# An antibody Fv on the RNA polymerase omega subunit: HC and LC substitutions at the interface

The starting design is an antibody Fv, a heavy chain (HC) paired with a light chain (LC), placed on the omega subunit of DNA-directed RNA polymerase from Verrucomicrobiota. Omega is a small subunit that helps bacterial RNA polymerase assemble. Structures and outcomes alike are computed, not measured: what each sequence change does is inferred from how a structure prediction model rates the interface. Residues are numbered sequentially along each chain, not by an antibody scheme.

Target sequence: MSNAAFVQEALNIVGTPEVLVNVISRRVRQLGQGARPLVEVHPRWTLMEVALREIADHKLTFELIDPKVAQAESDEAAAAAAAA

Starting design: VH: DVHLQESGPGLVKPSQSLSLTCYVTGYSITSDLVLTWIRQFPGNKLEWMGYIDSDGNTKYNPSLKNRISITRDTSKNQFFLKLNSVTAEDTASYYCAAIFVIGPPSMHYWGQGTTLTVSS VL: QIVLTQSPAIMSASPGEKVTLTCSASSTVRSYFLYWYQQKPGSSPKLWIYSRSYRASGVPARFSGSGSGTSYSLTISSLEAEDGASYFCHQANYGLRTFGGGTKLEIK

The predicted pose of the binder on its target:
């Protein structure tokens, strides 16, 4: 399945782009800190691709706090990625 | 595994405040957790009361907003519930829970619950 | 806020029977955020079904979840004595989290 297909499937599952970005950002942070991947990982996958596949395979649950907070964190993550 | 245990006074008089402590072991509360208080009334109805997240941000049930405070002490790995101006309607079993914002389903942890009675 | 209504409040059934518990929502809940909890007397609620249809670890295969939008169900294909408990639906869709009123399943 292509990355675009995983993004679309994950978006359908989560419902909105701002929540999806927030969920991915949190999971990528966890994976970067040593959390165990919940899917079989291909060597060429980025941590974002791993997180997307975890969402698409229903390996994760979400406890979302507030869409406004999710939007603010999404904006901060985008700014941090641009600066890197 | 994460373990949670509630502790509190058991009995509180009307118009006073209740204070509960959740002792967390097996995991740091500074991790990406949502630390939650939930209560269960006589008759089994469950009510989400509020949470504190890993950054210290809180969110409360609007029905409780003016009476509730959730705080934490990261050095003791504990978080707390304070509910002011209690009435008999606040009699319930109180649970603390630690839930990852995102994680596998096995990472939804609840305490045993503690009963709190509001009575004169 | 989304109100979850579970009916009936109390249900009795015998071992071997198929049982279906229902949960109606006052507005659409995305299935990913629809959960079921099992609670036995004297214990805290346990996550039983997550994201509508996925069993939590250790949950027997006889349990299945289904539904979409405003109508969700938990089905036990062949009831066993150990299944006597209260079952709560729960939604974690945007905004406030809520629980259904629960269905107490009694084994005859």
């Amino acid at each position: 399945m292509s990355n675009a297909a995983f993004v679309q499937e994950a978006l359908n599952i989560v419902g909105t782009p701002e929540v999806l970005v927030n969920v991915i950002s949190r999971r990528v942070r966890q994976l970067g800190q040593g959390a165990r991947p919940l899917v079989e990982v291909h060597p060429r996958w980025t941590l974002m691709e791993v997180a997307l596949r975890e969402i698409a395979d229903h390996k994760l649950t979400f406890e979302l706090i507030d869409p406004k907070v999710a939007q603010a964190e999404s904006d901060e993550a985008a700014a941090a990625a641009a600066a890197a | 595994d994460v373990h949670l245990q509630e502790s509190g006074p058991g009995l509180v008089k009307p118009s006073q405040s209740l204070s509960l402590t959740c002792y967390v072991t097996g995991y740091s509360i500074t991790s990406d957790l949502v630390l939650t208080w939930i209560r269960q009334f006589p008759g089994n109805k469950l009510e989400w009361m509020g949470y504190i997240d890993s950054d210290g941000n809180t969110k409360y049930n609007p029905s409780l907003k003016n009476r509730i405070s959730i705080t934490r002490d990261t050095s003791k790995n504990q978080f707390f519930l304070k509910l002011n101006s209690v009435t008999a309607e606040d009699t319930a079993s109180y649970y603390c829970a630690a839930i990852f914002v995102i994680g596998p389903p096995s990472m939804h942890y609840w305490g045993q619950g503690t009963t709190l009675t509001v009575s004169s | 806020q989304i109100v979850l209504t579970q009916s009936p409040a109390i249900m009795s059934a015998s071992p071997g029977e198929k049982v279906t518990l229902t949960c109606s929502a006052s507005s659409t809940v995305r299935s990913y955020f629809l959960y079921w909890y099992q609670q036995k007397p004297g214990s805290s609620p346990k996550l039983w079904i997550y994201s509508r249809s996925y069993r939590a670890s250790g949950v027997p295969a006889r349990f299945s979840g289904s539904g979409s939008g405003t109508s969700y169900s938990l089905t036990i294909s062949s009831l066993e004595a150990e299944d006597g408990a209260s079952y709560f639906c729960h939604q974690a869709n945007y905004g406030l989290r809520t629980f259904g009123g629960g269905t107490k399943l009694e084994i005859k």

The Fv sits over the target loop from His58 to Asp66 and the helices beside it. CDR-H3 lies along this loop: the backbones of HC Val101 and HC Gly103 hydrogen-bond to target Glu63 and Thr61, while HC Ile102 packs among Val23, Arg26, Leu60 and Phe62. HC Asp32 forms a salt bridge with target Arg26. On the other side, LC Tyr32, Tyr35 and Tyr50 hydrogen-bond to the loop's backbone, LC Tyr54 meets His58, and LC Arg97 pairs with Glu63. One awkward spot is HC Asp55, close to the like-charged Glu73. Each variant below is compared with the running best at that point.

## HC I102V and LC Y94P

With I102V in CDR-H3 and Y94P in CDR-L3, the variant comes out ahead in the prediction and becomes the running best. HC Val102 keeps its backbone hydrogen bond to target Gln30 and its packing on Val23, Arg26 and Phe62, trading Leu60 for Arg27. LC Tyr94 gives up a hydrogen bond to the backbone of Val14 and packing on Val19 and Pro67; Pro94 packs on Leu64 instead. The shorter Val still suits this greasy pocket, but the contacts don't show which substitution helps.

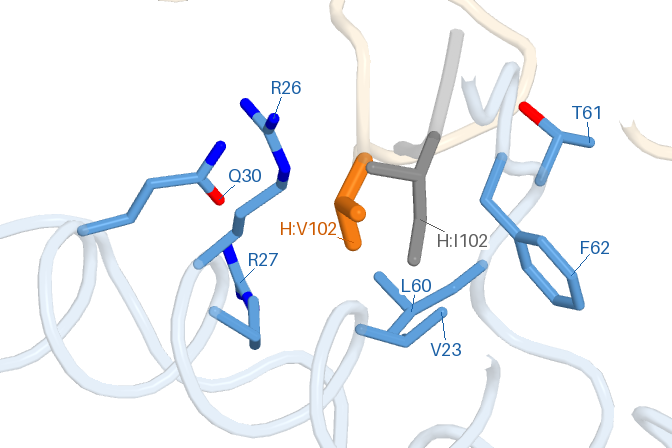
HC I102V beside target Val23, Arg26, Phe62 and their neighbours, with the old side chain gray, the new one orange and the target's residues blue. In every panel, a dashed line is a polar contact in that particular model; the description keeps to bonds found in a majority of the models.

## HC V101I with LC Y32A, F33Y and A92L

V101I in CDR-H3, Y32A and F33Y in CDR-L1, and A92L in CDR-L3 together make a better predicted binder, and all four are carried forward. HC Ile101 keeps the old contacts with target Arg26 and Glu63. LC Ala32 retains only packing on Ile13, losing His58, Phe62 and a hydrogen bond to the backbone of Leu60. LC Tyr33 moves from Phe62 to Val14 and Leu64, and hydrogen-bonds to the backbone of Val14. That new bond plausibly helps, since Tyr has a hydroxyl that Phe lacks, though the group is not separated.

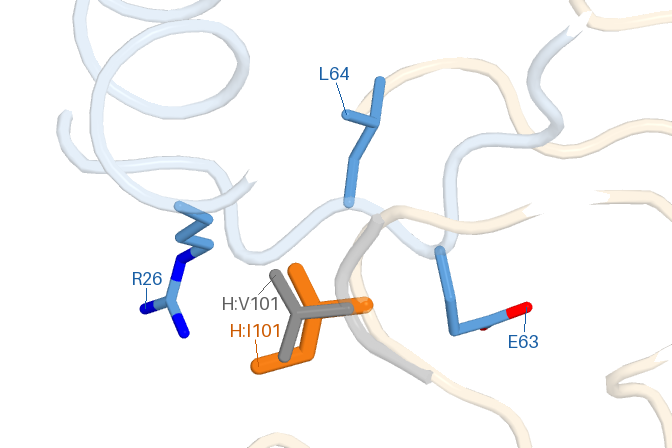
HC V101I beside target Arg26, Glu63 and Leu64.

## LC R30N, Y33F and L92A

This variant, with R30N and Y33F in CDR-L1 and L92A in CDR-L3, falls behind in the prediction, so the running best stands. LC Arg30 had a hydrogen bond to the backbone of target Asn12 and packing on Gly15; Asn30 bonds to the backbone of Val14 instead. LC Phe33 returns to packing on Phe62 and loses the bond to Val14, as expected without a hydroxyl. LC Ala92 keeps only a light touch on Glu63.

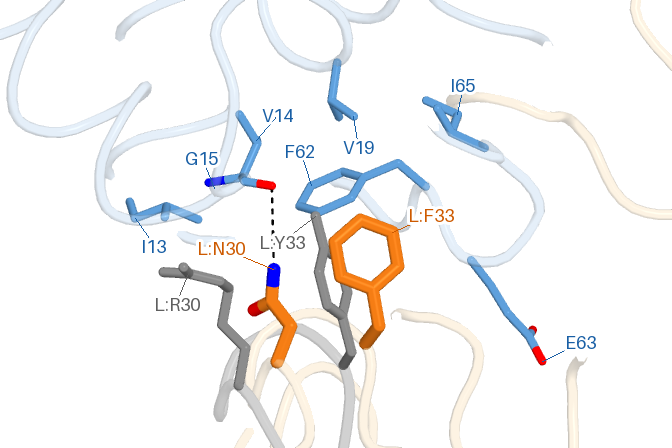
LC Y33F and R30N beside target Val14, Gly15, Phe62 and Glu63.

## HC T58S and I101T with LC Y33N and Y54L

Combining T58S in CDR-H2, I101T in CDR-H3, Y33N in CDR-L1 and Y54L in CDR-L2 gives a far poorer predicted binder, and nothing is kept. Before the change, HC Ile101 packs on target Arg26, LC Tyr33 holds Val14 and Leu64, and LC Tyr54 both packs on and hydrogen-bonds to His58. HC Thr58 has no lasting contact. The new complex is predicted too uncertainly for its contacts to be read. Three of the four positions do lose a larger or more greasy side chain or an aromatic ring, which may weaken the hold.

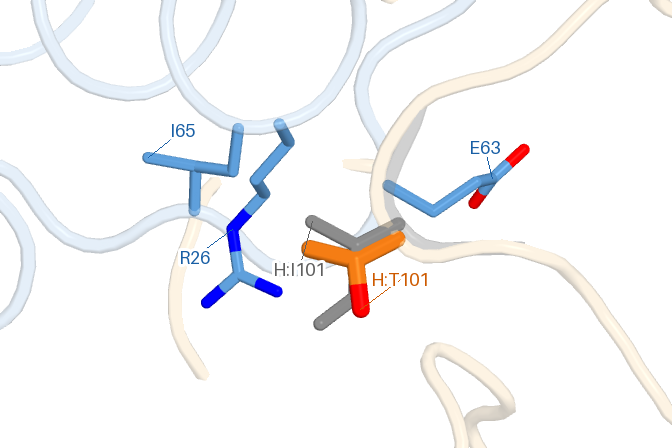
HC I101T beside target Arg26, Glu63 and Ile65.

## HC P104A with LC Y33A, Y50V and S51R

P104A in CDR-H3, Y33A in CDR-L1, Y50V at the framework edge and S51R in CDR-L2 leave the variant behind in the prediction; the running best is unchanged. HC Ala104 still packs on target Leu38. LC Ala33 has no lasting contact, and LC Val50 keeps Thr61 but drops the hydrogen bond to the backbone of His58. LC Arg51 adds a bond to the backbone of Ile13 and packing on Phe62. The likeliest cost is the loss of two Tyr hydroxyls, which Ala and Val cannot replace.

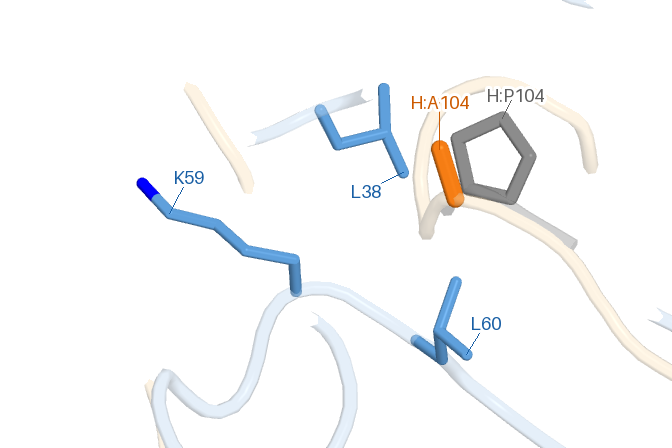
HC P104A beside target Leu38, Lys59 and Leu60.

## HC S54D and M107S with LC G95R

S54D in CDR-H2, M107S in CDR-H3 and G95R in CDR-L3 yield a better predicted binder, which becomes the running best. HC Ser54 touches nothing steadily, whereas Asp54 forms a salt bridge with target Arg26. HC position 107 and LC position 95 make no lasting contact before or after. HC Asp53 gains packing on Ile65, while HC His108 stops packing on Thr61. The new pairing of opposite charges is the clearest candidate for the gain.

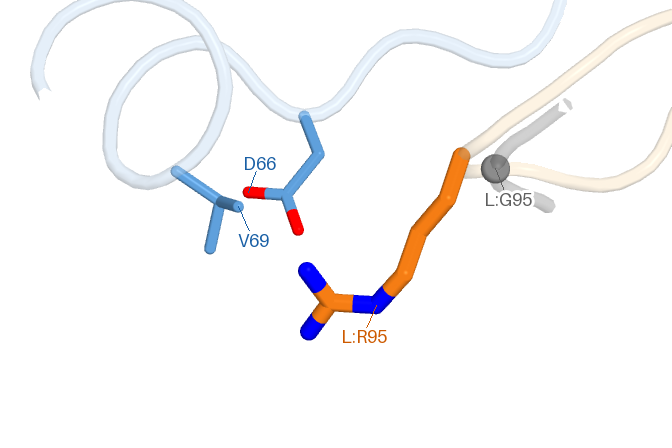
LC G95R near target Asp66 and Val69, with the old binder laid onto the new pose.

## HC Y51S and F100Q with LC Y35W and S51K

Here Y51S in CDR-H2, F100Q in CDR-H3, Y35W in CDR-L1 and S51K in CDR-L2 produce a poorer predicted binder, and the running best remains. The whole pose shifts. HC Ser51 no longer packs on target Ile65, as its small side chain would suggest, and HC Gln100 grazes Gln30 and Glu63 much as Phe did. LC Trp35 keeps Thr61 but loses the hydrogen bond to the backbone of Phe62. LC Lys51 gains hydrogen bonds to His58 and to the backbone of Leu60, without rescuing the outcome.

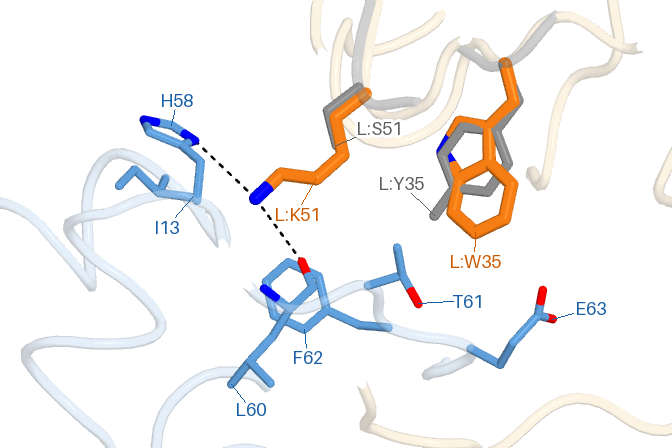
LC Y35W and S51K beside target His58, Leu60, Thr61 and Phe62, with the old binder laid onto the new pose.

## LC Y35W, Y54N and L92Y

Y35W in CDR-L1, Y54N in CDR-L2 and L92Y in CDR-L3 put this variant far behind in the prediction, so none is adopted. LC Trp35 again lacks the hydrogen bond to the backbone of target Phe62, and only skims Thr61 and its neighbours. LC Asn54 still packs on His58. LC Tyr92 gains packing on Phe62 and Glu63 and a bond to the backbone of Phe62. Trp is bulkier than Tyr and has no hydroxyl, which may be why position 35 suffers, but the contacts do not account for so large a drop.

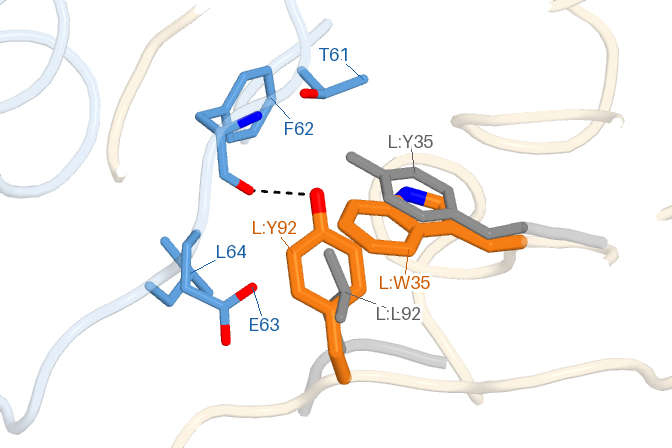
LC L92Y and Y35W beside target Thr61, Phe62, Glu63 and Leu64.

## HC D54E, N57T and F100N with LC Y33M

With D54E and N57T in CDR-H2, F100N in CDR-H3 and Y33M in CDR-L1, the prediction gives a poorer binder; the running best stays put. HC Glu54 preserves the salt bridge with target Arg26, HC Thr57 grazes Pro67, and HC Asn100 gains a hydrogen bond to Thr61. LC Met33 still packs on Val14 and Phe62 but loses Leu64 and the bond to the backbone of Val14. Met is greasy yet has no hydroxyl, a plausible part of the deficit.

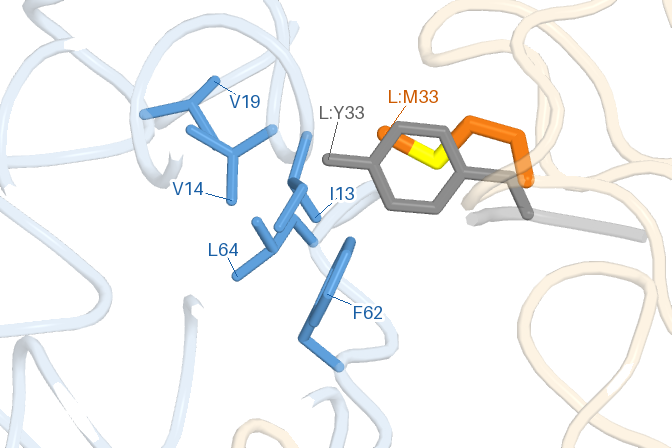
LC Y33M beside target Val14, Phe62 and Leu64.

## HC V34K, G56I and I101Y

V34K in CDR-H1, G56I in CDR-H2 and I101Y in CDR-H3 bring the variant out behind, and the running best is retained. HC Lys34 adds a salt bridge with target Glu63, and HC Tyr101 adds packing on the same residue; HC position 56 stays without lasting contact. Elsewhere, HC Asp32 swaps its salt bridge with Arg26 for a hydrogen bond to Gln30, and HC Tyr51 and Asp53 let go of Ile65. Those losses may outweigh the local gains.

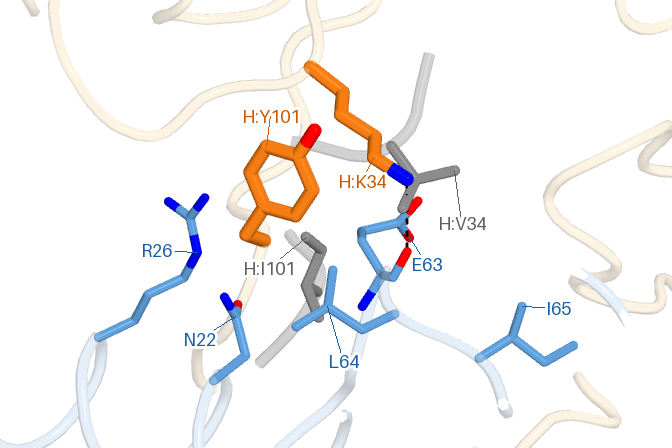
HC I101Y and V34K beside target Arg26, Glu63, Leu64 and Ile65.

## LC N93S and R95G

N93S and R95G, both in CDR-L3, leave the prediction essentially level, and the running best is kept as it was. LC Ser93 only brushes target Leu64, and LC position 95 lacks lasting contact as Arg or as Gly. LC Pro94 loses its packing on Leu64. With so little resting on either side chain, a flat result is unsurprising.

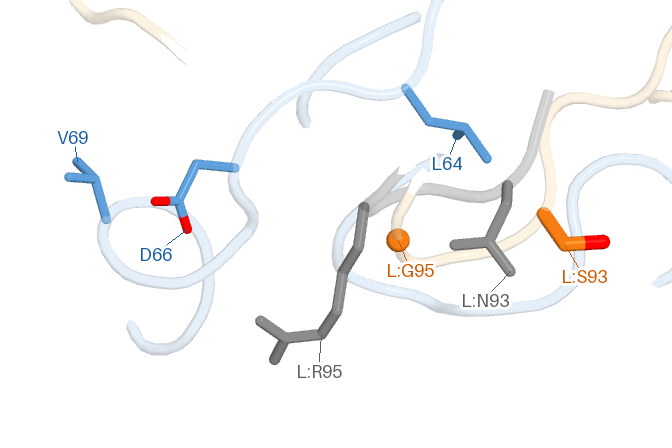
LC R95G and N93S near target Leu64, Asp66 and Val69.

## LC R30K, R95M and R97Y

Substituting R30K in CDR-L1 and R95M and R97Y in CDR-L3 makes a poorer predicted binder, and the running best holds. LC Lys30 loses the hydrogen bond to the backbone of target Asn12 and the packing on Gly15. LC Met95 gains packing on Ala70. LC Tyr97 keeps a hydrogen bond to Glu63, but not the salt bridge or the bond to the backbone of Leu64. A neutral Tyr cannot replace Arg's charge against Glu63, which probably contributes.

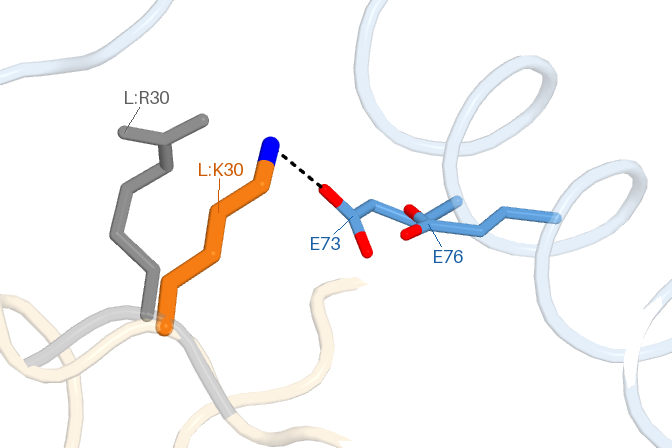
LC R30K, with target Glu73 and Glu76 drawn and the old binder laid onto the new pose.

## HC D32H and G56E with LC Y54K and P94L

D32H in CDR-H1, G56E in CDR-H2, Y54K in CDR-L2 and P94L in CDR-L3 place the variant behind in the prediction; no substitution is carried forward. HC Asp32 had salt bridges with target Arg26 and Arg29, while His32 only grazes Arg26 and Gln33. HC Glu56 finds no lasting partner, LC Lys54 still packs on His58, and LC Leu94 loses Leu64. The missing negative charge opposite two Arg residues is a likely cost.

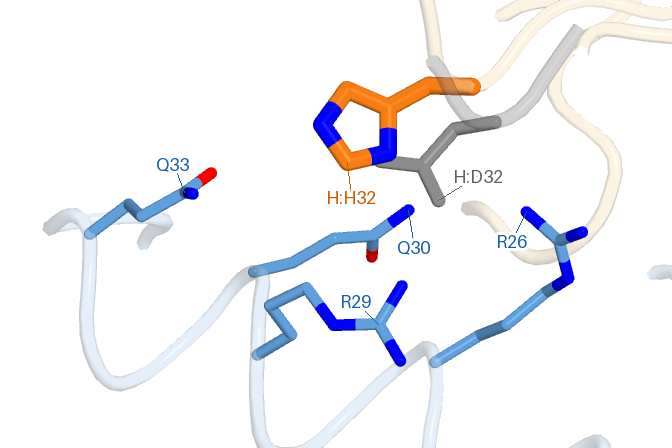
HC D32H beside target Arg26, Arg29, Gln30 and Gln33.

## HC K59G and I99A with LC R52A and R95G

K59G in CDR-H2, I99A in CDR-H3, R52A in CDR-L2 and R95G in CDR-L3 move the variant ahead in the prediction, and it becomes the running best. Neither HC position 59 nor LC position 52 has lasting contact before or after, and HC Ala99 still packs on target Glu63. LC Gly95 now lightly touches residues from Leu64 to Glu73. Elsewhere, HC Pro62 packs on Ala77, HC Lys65 hydrogen-bonds to Ser74 and HC Ile101 reaches Leu64, while HC Asp53, LC Tyr33 and LC Pro94 each lose a packing contact. The contacts do not single out a cause.

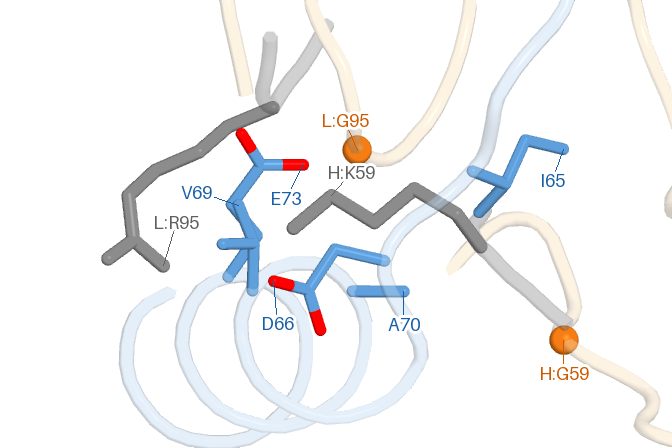
LC R95G and HC K59G near target Asp66, Val69, Ala70 and Glu73.

## HC G103L with LC R30Y, Y33S and Y50H

G103L in CDR-H3, R30Y and Y33S in CDR-L1 and Y50H at the framework edge result in a far poorer predicted binder, leaving the running best in place. HC Leu103 keeps the backbone hydrogen bonds to target Thr61. LC Tyr30 retains only Gly15, LC Ser33 has no lasting contact, and LC His50 packs on Thr61 without the bond to the backbone of His58. HC His108 also loses its bond to Thr61. Losing the Tyr side chains at 33 and 50 fits the decline, though their share is unknown.

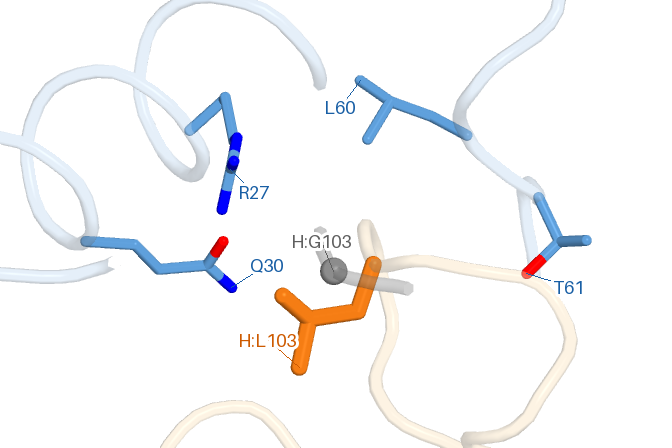
HC G103L beside target Arg27, Gln30, Leu60 and Thr61.

## HC D54L with LC A32Q, L92G and G95E

D54L in CDR-H2, A32Q in CDR-L1, and L92G and G95E in CDR-L3 drop the variant far behind in the prediction, and the running best survives. HC Leu54 loses the salt bridge with target Arg26, as an uncharged side chain must. LC Gln32 keeps Ile13 and Phe62 and adds a hydrogen bond to the backbone of Leu60. LC Gly92 no longer packs on Glu63, and LC Glu95 gives up Gly95's light contacts.

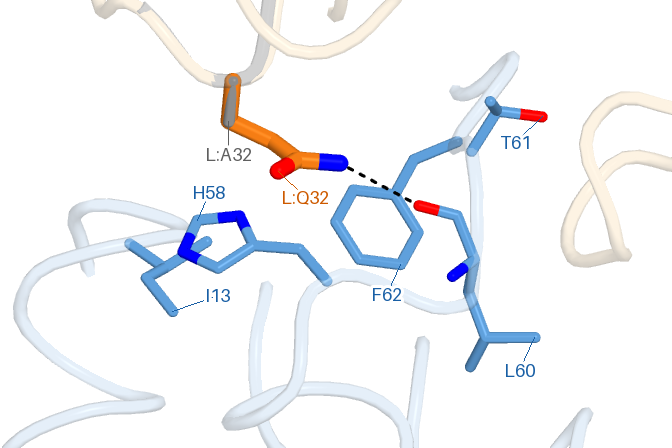
LC A32Q beside target Ile13, Leu60 and Phe62.

## The overall best

The best design is the variant that brought in HC K59G and I99A with LC R52A and R95G, on top of the substitutions carried forward earlier. It is a far better predicted binder than the starting design, with a confidently predicted interface. Whether it binds in reality is unknown.

Final design: VH: DVHLQESGPGLVKPSQSLSLTCYVTGYSITSDLVLTWIRQFPGNKLEWMGYIDDDGNTGYNPSLKNRISITRDTSKNQFFLKLNSVTAEDTASYYCAAAFIVGPPSSHYWGQGTTLTVSS VL: QIVLTQSPAIMSASPGEKVTLTCSASSTVRSAYLYWYQQKPGSSPKLWIYSASYRASGVPARFSGSGSGTSYSLTISSLEAEDGASYFCHQLNPGLRTFGGGTKLEIK

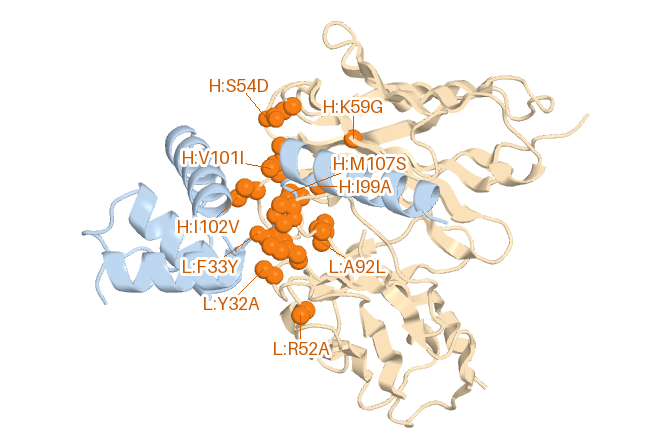
The whole final complex, with the target pale blue, the binder pale orange and the side chains that differ from the start as orange spheres.

## What this target wants from a binder

The predictions favor a CDR-H3 that follows the target loop, with backbone hydrogen bonds to Thr61 and Glu63 and compact, greasy side chains at HC 101 and 102. Ile101 outlasts Thr and Tyr, and Val102 belongs to the favored design. Gly103 is best left alone, since Leu appears only in a variant that falls far behind.

Around Arg26 and Arg29, they favor negative charge at HC 32 and 54. Asp54 arrives in a variant that gains; Leu loses the salt bridge and Glu keeps it, yet both sit in variants that fall behind. Opposite Glu63, LC Arg97 offers the matching positive charge.

On the light chain, Tyr is favored at 33, 35, 50 and 54, where it hydrogen-bonds to the target as well as packing on it. Every replacement tried from Tyr at these positions sits in a variant that falls behind, including greasy Met33 and bulky Trp35. Arg30 and Leu92 show the same pattern. LC 95 tolerates Gly or Arg, but Glu appears only in a variant far behind.

New contacts alone are a poor guide: Lys34 on the heavy chain and Tyr92 on the light chain both gain them in variants that lose ground. Because nearly every substitution came in company, these are leanings, not isolated effects.